The starting design is a 68-residue minibinder whose three helices lie against a helical face of a DUF305 domain-containing protein from Micromonosporaceae.

Target: MALALLALTGCSAEQPAVVPVAATVAAPNGVDVLYAQMMVVHHAQAVQLSRILLAKRDVPERVANIAGFIAQDQQREIDETNAWLVAWGRPAADPADPVIQQMHGGDAAAHGMLGADQLREVEDAAPARATELFLRQMIAHHTGAITMSRSVLEDGGNVYIRDLAAHVINEQTAENTAMRALLSPPRG

Starting binder: MTKEELFELLKKLMKAVYKNEYKNYDKMSPEEKRKSSKLWDFLRGLFQALFPDDEGEFFDIINEVFKE

Backbone model:
Amino acid sequence: MALALLALTGCSAEQPAVVPVAATVAAPNGVDVLYAQMMVVHHAQAVQLSRILLAKRDVPERVANIAGFIAQDQQREIDETNAWLVAWGRPAADPADPVIQQMHGGDAAAHGMLGADQLREVEDAAPARATELFLRQMIAHHTGAITMSRSVLEDGGNVYIRDLAAHVINEQTAENTAMRALLSPPRG
Amino acid sequence: MTKEELFELLKKLMKAVYKNEYKNYDKMSPEEKRKSSKLWDFLRGLFQALFPDDEGEFFDIINEVFKE
């Protein structure tokens, strides 16, 4: 949170061995690190799915605009989250690493993770079907990210992770609202 | 202020915040990035609360920034 950042900047410059608690940012706990690693892999699928759709012709403009924003915004979050992992002495999460992909484990469907067959189906589909599949798969994918983010807010302690989780909930809820409207066109 | 005037103001504010971040990201400090993200989340939350049926327009506005 912003208060914790202010305490860090104000306290770390002035004190010897007895530094105020506000000058020491709490190290991430295991829940924080797991969330970061899983979210990097999760975001990489959203970026991949968005780019598959954007490679197609005749995608409706608003769907393309949503996919473009998702690809850019979530790639930026991948980069920041990996920088955060490295800053805390962890390797950057490789989205292609099978160990990290398996961290979603038995909860992969609950997290809205996409299988290779699902990604291939969008890639192979004609534009109208690919658009519908993109919207349905991305809504489920986002819902999984929101669930993971609510879960980390229960037990995560690190300010970056808590801020990221809150942001994911806020932004991906708004994105789902827009995408659901496109699957259920106005009545009448 | 009318509801229509508020709608146009919120769109202008969100576009401005996004454009600043998009154009300047690599030059922003970590603190500036966090402040920008929190301002963004506030504006997005306000827009969602007041204009939930218009979330799609946000993405059309953002595409204008990409074209610049």

Binder helix 1 reaches the target's F69, Q72, R76 and E80. Helix 2 makes mostly polar contacts along the target stretch from D163 to A174, while helix 3 covers the area around target F69 and A178. All structures and binding outcomes here are computed, not measured. Each step makes substitutions in the template, meaning the best binder so far.

Problem: What do Y22->K, R34->L, F58->Y and F59->W, spread over all three helices, do together?

Solution: The design ranks far lower. In the template, Y22 rests on target Q72, R34 grazes target D163, and both phenylalanines meet target F69. F59 is closely surrounded, so tryptophan may be too bulky, but the variant has no reliable pose to confirm this.

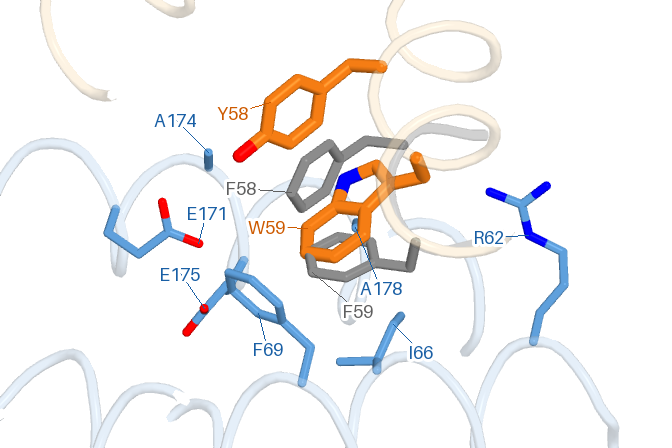
F59->W and F58->Y near target I66, F69 and E175, with old side chains gray, new ones orange and target residues blue. Throughout, dashed lines are the polar contacts of just the one model drawn; some don't hold up in repeat predictions, and the text doesn't count them.

Problem: How does W40->L in helix 2 fare alongside P52->V in the following loop?

Solution: The modelled interaction gets much weaker. W40 donates a hydrogen bond to target E171, which leucine cannot do, while P52 only brushes target T177. The lost bond is a plausible cause, though no convincing complex emerges.

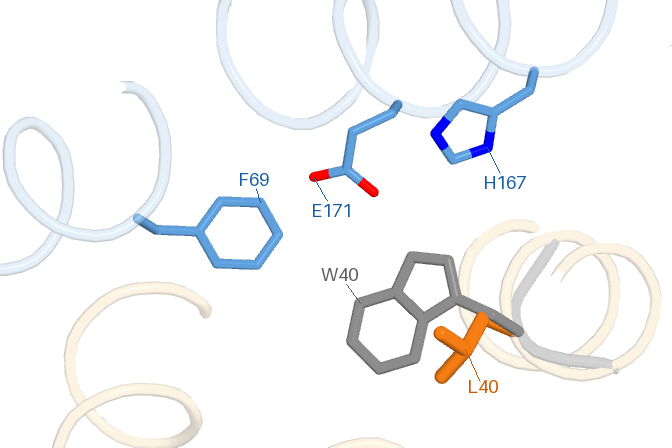
W40->L laid onto the template's pose, near target F69, H167 and E171.

Problem: What follows from E21->M, R34->M, R44->N and E57->F?

Solution: This set is expected to hurt. The salt bridges from E21 to target R76 and from R44 to target E171 disappear. N44 hardly reaches the target, and the other new side chains find no lasting partner. The binder shifts, with E55 sliding from target T177 and A178 to A181.

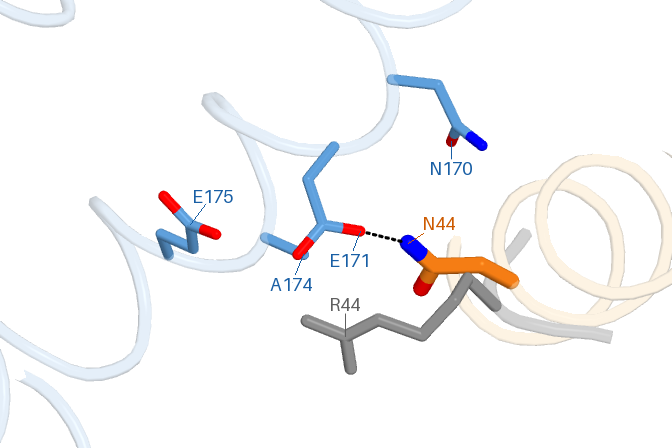
R44->N beside target N170, E171 and A174.

Problem: What does R44->I do alone, in helix 2?

Solution: It ranks far below the template, with no dependable pose. Isoleucine cannot replace arginine's salt bridge to target E171, which suggests that this design needs the pairing.

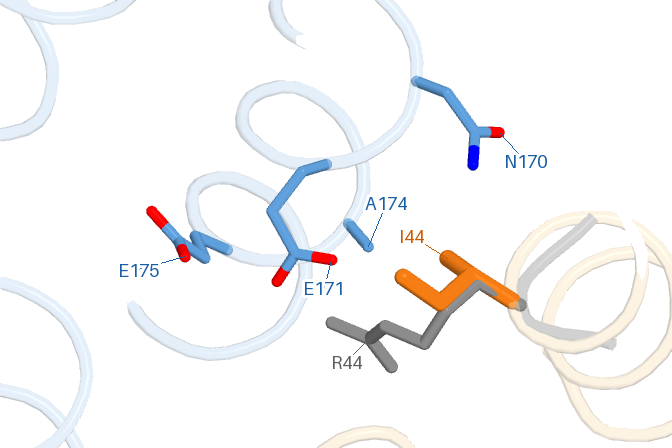
R44->I laid onto the template's pose, near target N170, E171 and A174.

Problem: How do E21->A, R44->Y, Q48->R and F58->A work in combination?

Solution: Predicted binding weakens sharply, and the binder's placement becomes uncertain. The substitutions remove the charged partners of target R76 and E171 and a ring that lies on target F69. They also replace Q48, which hydrogen-bonds to the backbone of target N170. No single loss can be blamed.

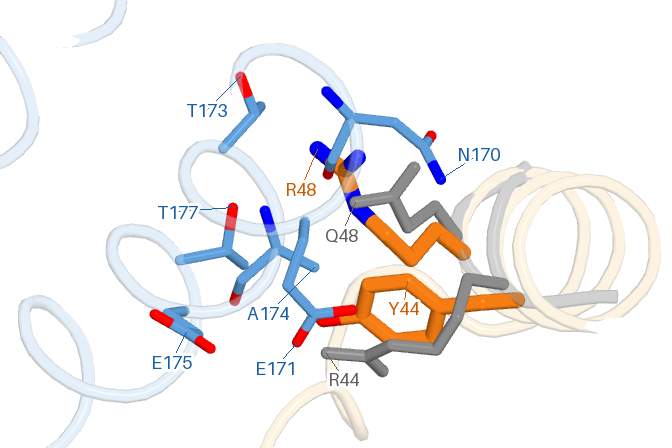
R44->Y and Q48->R laid onto the template's pose, near target N170, E171 and A174.

Problem: What happens with R34->I, S37->N and D41->S in helix 2, plus D60->L in helix 3?

Solution: The ranking drops steeply, and no clear pose remains. R34 and S37 make only glancing contacts, so the aspartates are likelier to matter. D41 hydrogen-bonds to target H167 and N170, while D60 pairs with target R62 and bonds to N65. Serine is shorter and uncharged, and leucine offers no polar group.

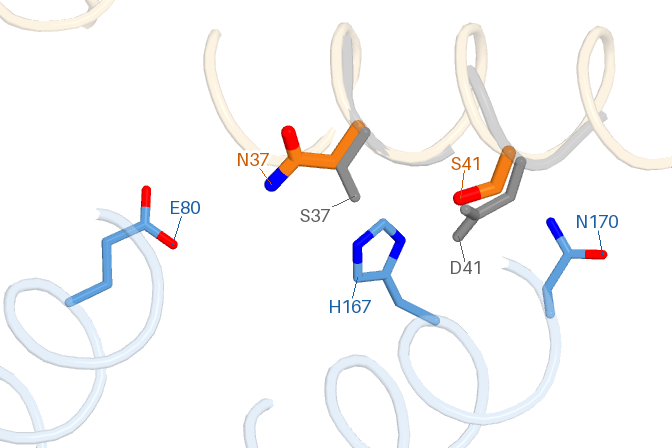
D41->S and S37->N laid onto the template's pose, near target H167 and N170.

Problem: What is the effect of F66->M, near the end of helix 3?

Solution: The modelled interaction gets stronger, and this becomes the template. Methionine lies against target Q72 just as phenylalanine does, and its flexible chain may fit more comfortably. Elsewhere, Q48 loses its bond to the backbone of target N170, so the contacts alone do not explain the gain.

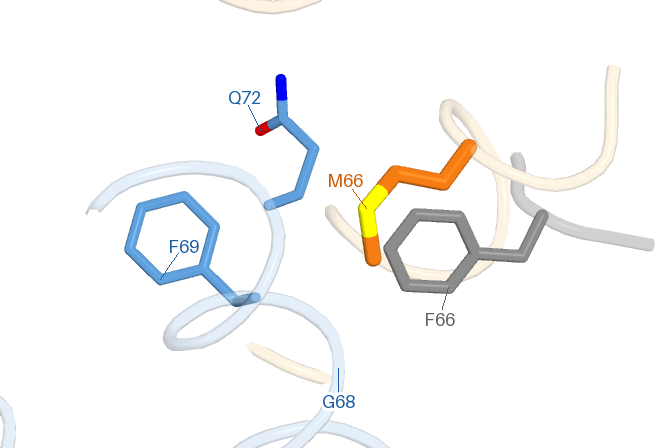
F66->M beside target G68, F69 and Q72.

Problem: What does W40->F do in helix 2?

Solution: It is expected to hurt badly, and the binder finds no trustworthy pose. Phenylalanine stays aromatic but is smaller and lacks the ring NH that bonds to target E171. Together with the leucine result, this suggests that hydrophobicity is not enough here.

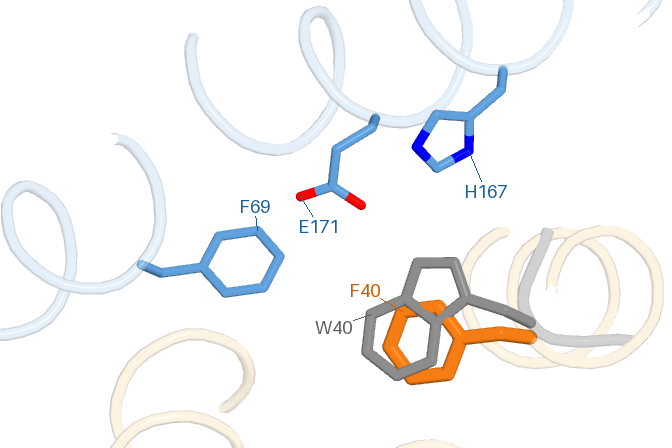
W40->F laid onto the template's pose, near target F69, H167 and E171.

Problem: How does the binder take Q48->F in helix 2 with G56->N, E57->W and D60->Y in helix 3?

Solution: The variant ranks much lower, with its pose unresolved. In the template, Q48 touches target A174, and target R62 meets G56's backbone, brushes E57 and forms a salt bridge with D60. Bulkier, uncharged residues plausibly crowd that arginine while removing its acidic partner.

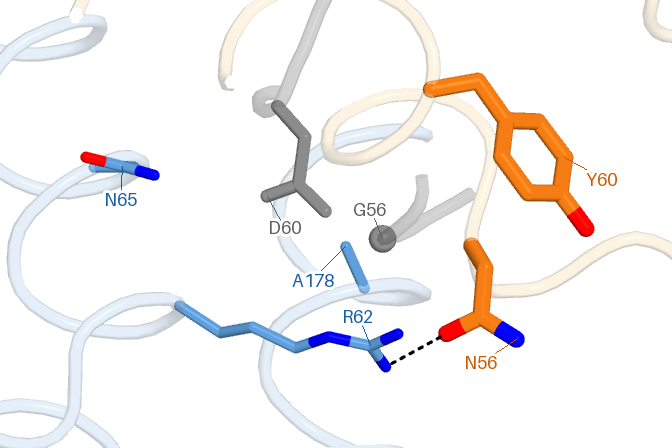
G56->N and D60->Y near target R62, N65 and A178.

Problem: What about R34->K with R44->I, both in helix 2?

Solution: The predicted interaction is far weaker, and the complex is poorly defined. In this template, R34 forms a salt bridge with target D163, which lysine could in principle preserve. Isoleucine again removes the bridge to target E171, the likelier problem.

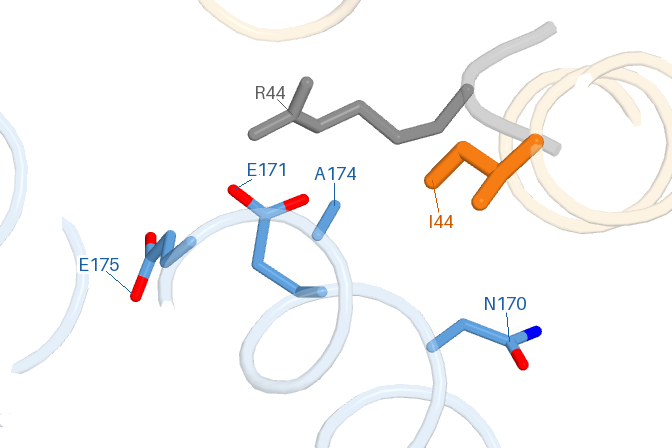
R44->I near target N170, E171 and E175.

Problem: What comes of G45->F in helix 2 and E55->V in helix 3?

Solution: The pair falls far down the ranking. G45 lightly touches target N170, but F45 finds no stable contact. The shorter V55 keeps target T177 and A178 while losing A174. Although S37 gains a hydrogen bond to target H167, those from W40 to target E171 and from G56 to target R62 vanish, suggesting a disturbed fit.

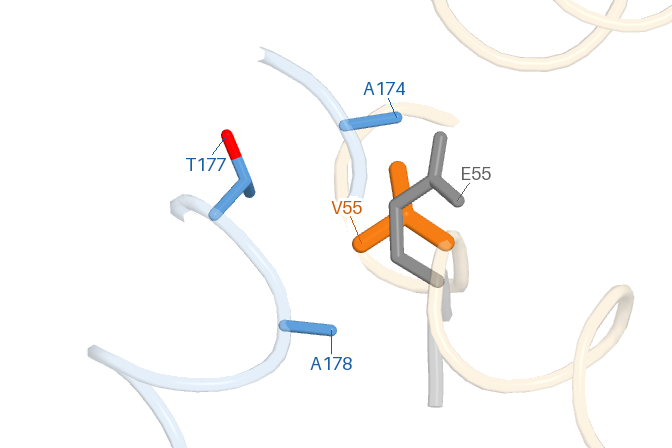
E55->V beside target A174, T177 and A178.

Problem: How does R44->I behave alone, now that the template carries M66?

Solution: Modelled binding again gets much weaker, without a credible pose. M66 does not appear to compensate for the missing salt bridge to target E171.

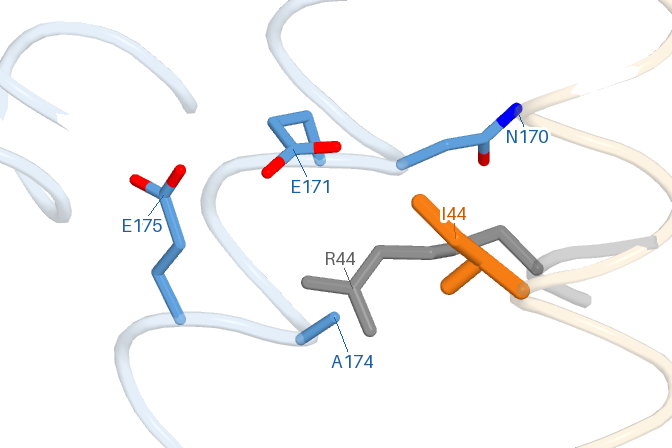
R44->I with target N170, E171, A174 and E175.

Problem: What results from E21->A and Y25->H in helix 1, combined with Q48->K and E57->D?

Solution: The design ranks far lower and cannot be placed with confidence. Alanine gives up the bridge to target R76, and histidine replaces a tyrosine that lies on target R76 and bonds to E80. Residues facing target A174 and R62 change too, so the cause stays open.

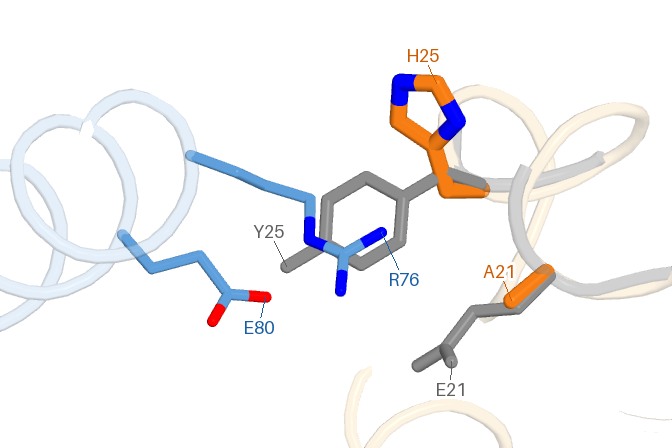
Y25->H and E21->A laid onto the template's pose, near target R76 and E80.

Problem: What do D41->P in helix 2 and F59->N in helix 3 do?

Solution: They are expected to hurt greatly, and no firm pose is found. Proline removes D41's hydrogen bond to target H167 and may distort the helix. Asparagine is small and polar, a poor substitute for a ring nestled among target N65, I66, F69, E175 and A178. Either could be responsible.

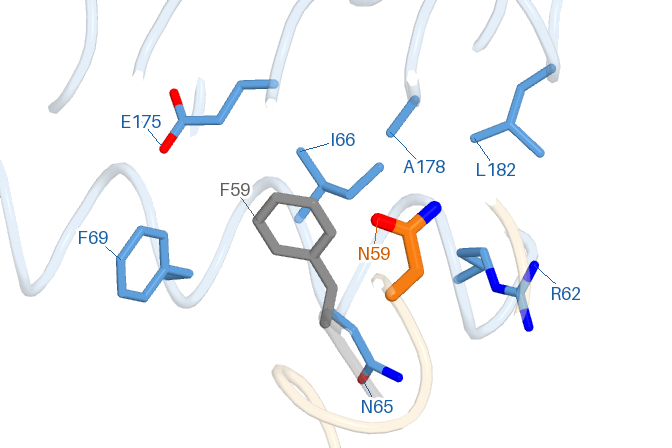
F59->N laid onto the template's pose, near target I66, F69, E175 and A178.

Problem: How do F59->Y and I62->V, both in helix 3, compare with the template?

Solution: They rank higher, and both carry forward. Y59 keeps phenylalanine's neighbors, and the smaller V62 still touches target F69. A hydroxyl may suit this partly acidic pocket, but the listed contacts are unchanged and neither substitution can take the credit alone.

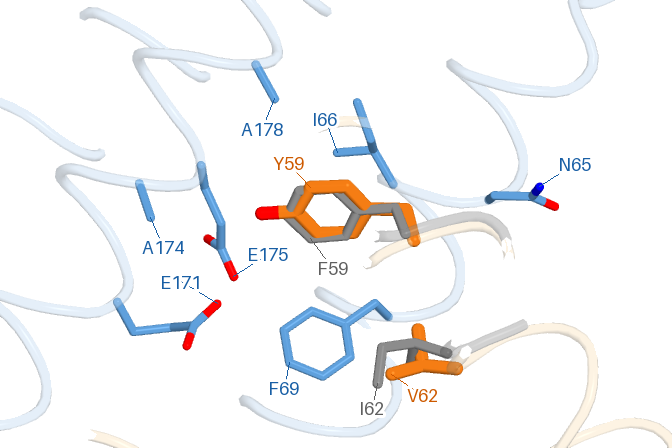
F59->Y and I62->V near target I66, F69, E171 and E175.

Problem: What happens with Y25->F, R44->I and E55->M, one in each helix?

Solution: The modelled interaction strengthens, and all three enter the template. F25 still lies on target R76 and E80, without the hydrogen bond. M55 adds target T177 to the contacts with A174 and A178, a patch suited to a long nonpolar chain. I44 trades the salt bridge for packing against target E171.

Elsewhere, Y59 gains a hydrogen bond to target E171, Q48 bonds to target T177 and R34 presses against target D163, while F58 leaves target F69. Y59 may now supply the polar partner that E171 loses with the arginine, which would explain why I44 is tolerated here but not earlier.

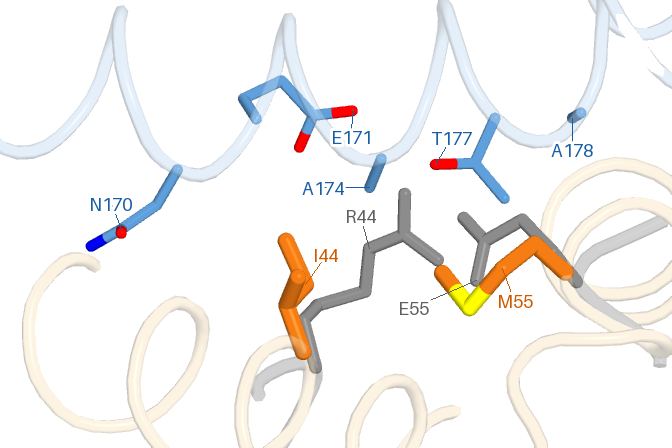
E55->M and R44->I near target E171, A174, T177 and A178.

Problem: What is the effect of E21->M, F25->G, S37->T and F58->L?

Solution: The set is expected to help, and it becomes the template. M21 and G25 give up the contacts with target R76 and E80, but a like-charge approach between E21 and target D73 goes too. T37 packs against target H167, which serine only skims. Neither residue at position 58 holds a contact. Less repulsion and the extra methyl group may outweigh the losses, though neither is tested alone.

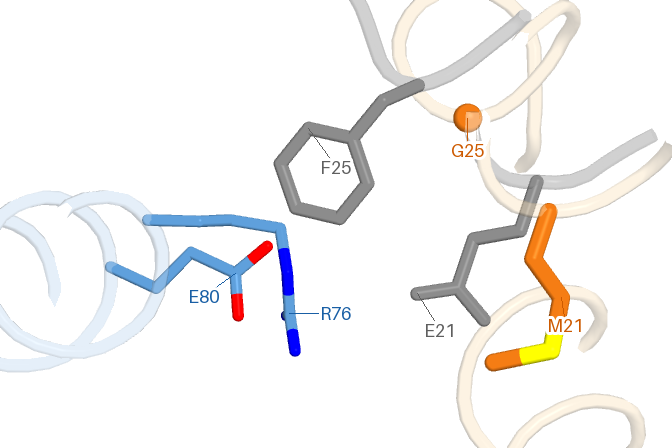
F25->G and E21->M near target R76 and E80.

Problem: What do K35->P and K38->R do in helix 2?

Solution: The variant ranks far lower, so the template stands. R38 retains lysine's salt bridge to target D163, and position 35 has no consistent contact before or after. The binder shifts nonetheless, perhaps because proline disrupts the helix.

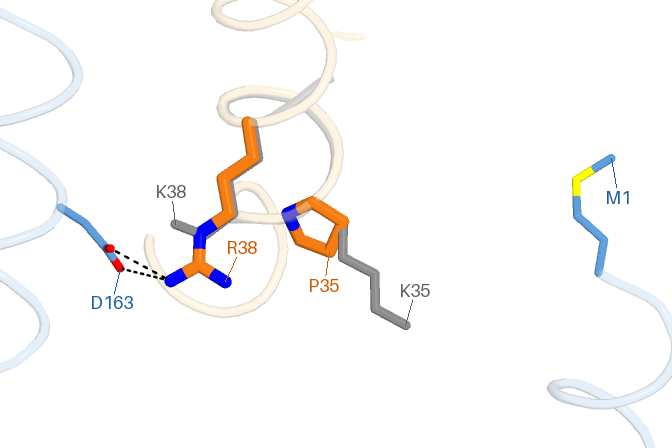
K38->R and K35->P, with target M1 and D163.

The best design is the one from step 17, which ranks far above the start and has a confidently predicted interface. It carries E21->M, Y25->G, S37->T, R44->I, E55->M, F58->L, F59->Y, I62->V and F66->M.

Final binder: MTKEELFELLKKLMKAVYKNMYKNGDKMSPEEKRKSTKLWDFLIGLFQALFPDDMGELYDIVNEVMKE

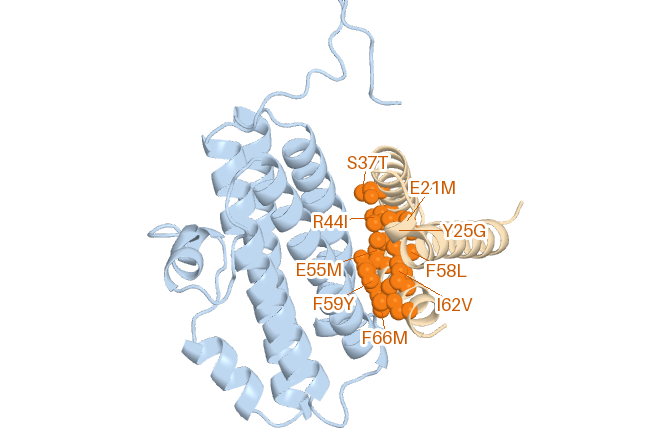
The final complex, with the target pale blue, the binder pale orange and side chains that differ from the start as orange spheres.

The predictions favor a binder that covers target I66, F69, Q72 and A178 with aromatic and nonpolar side chains: tyrosine at binder position 59, supported by Y18, Y22, V62 and M66. A long nonpolar residue at 55 fits over target A174, T177 and A178, with Q48 bonding alongside.

Around that patch, the favored designs match the target's polar groups. Binder W40 and Y59 donate hydrogen bonds to target E171, and binder D41 bonds to target H167 and N170, with T37 packed nearby. Basic residues at 34 and 38 meet target D163, and acidic ones at 57 and 60 meet target R62. The contacts from positions 21 and 25 appear dispensable in the final setting.

The models argue against replacing W40 with leucine or phenylalanine, and against removing R44 unless target E171 gains another partner. With less certainty, because these changes come in groups, they also disfavor losing D41 or D60, putting tryptophan or asparagine at 59, and placing proline in helix 2.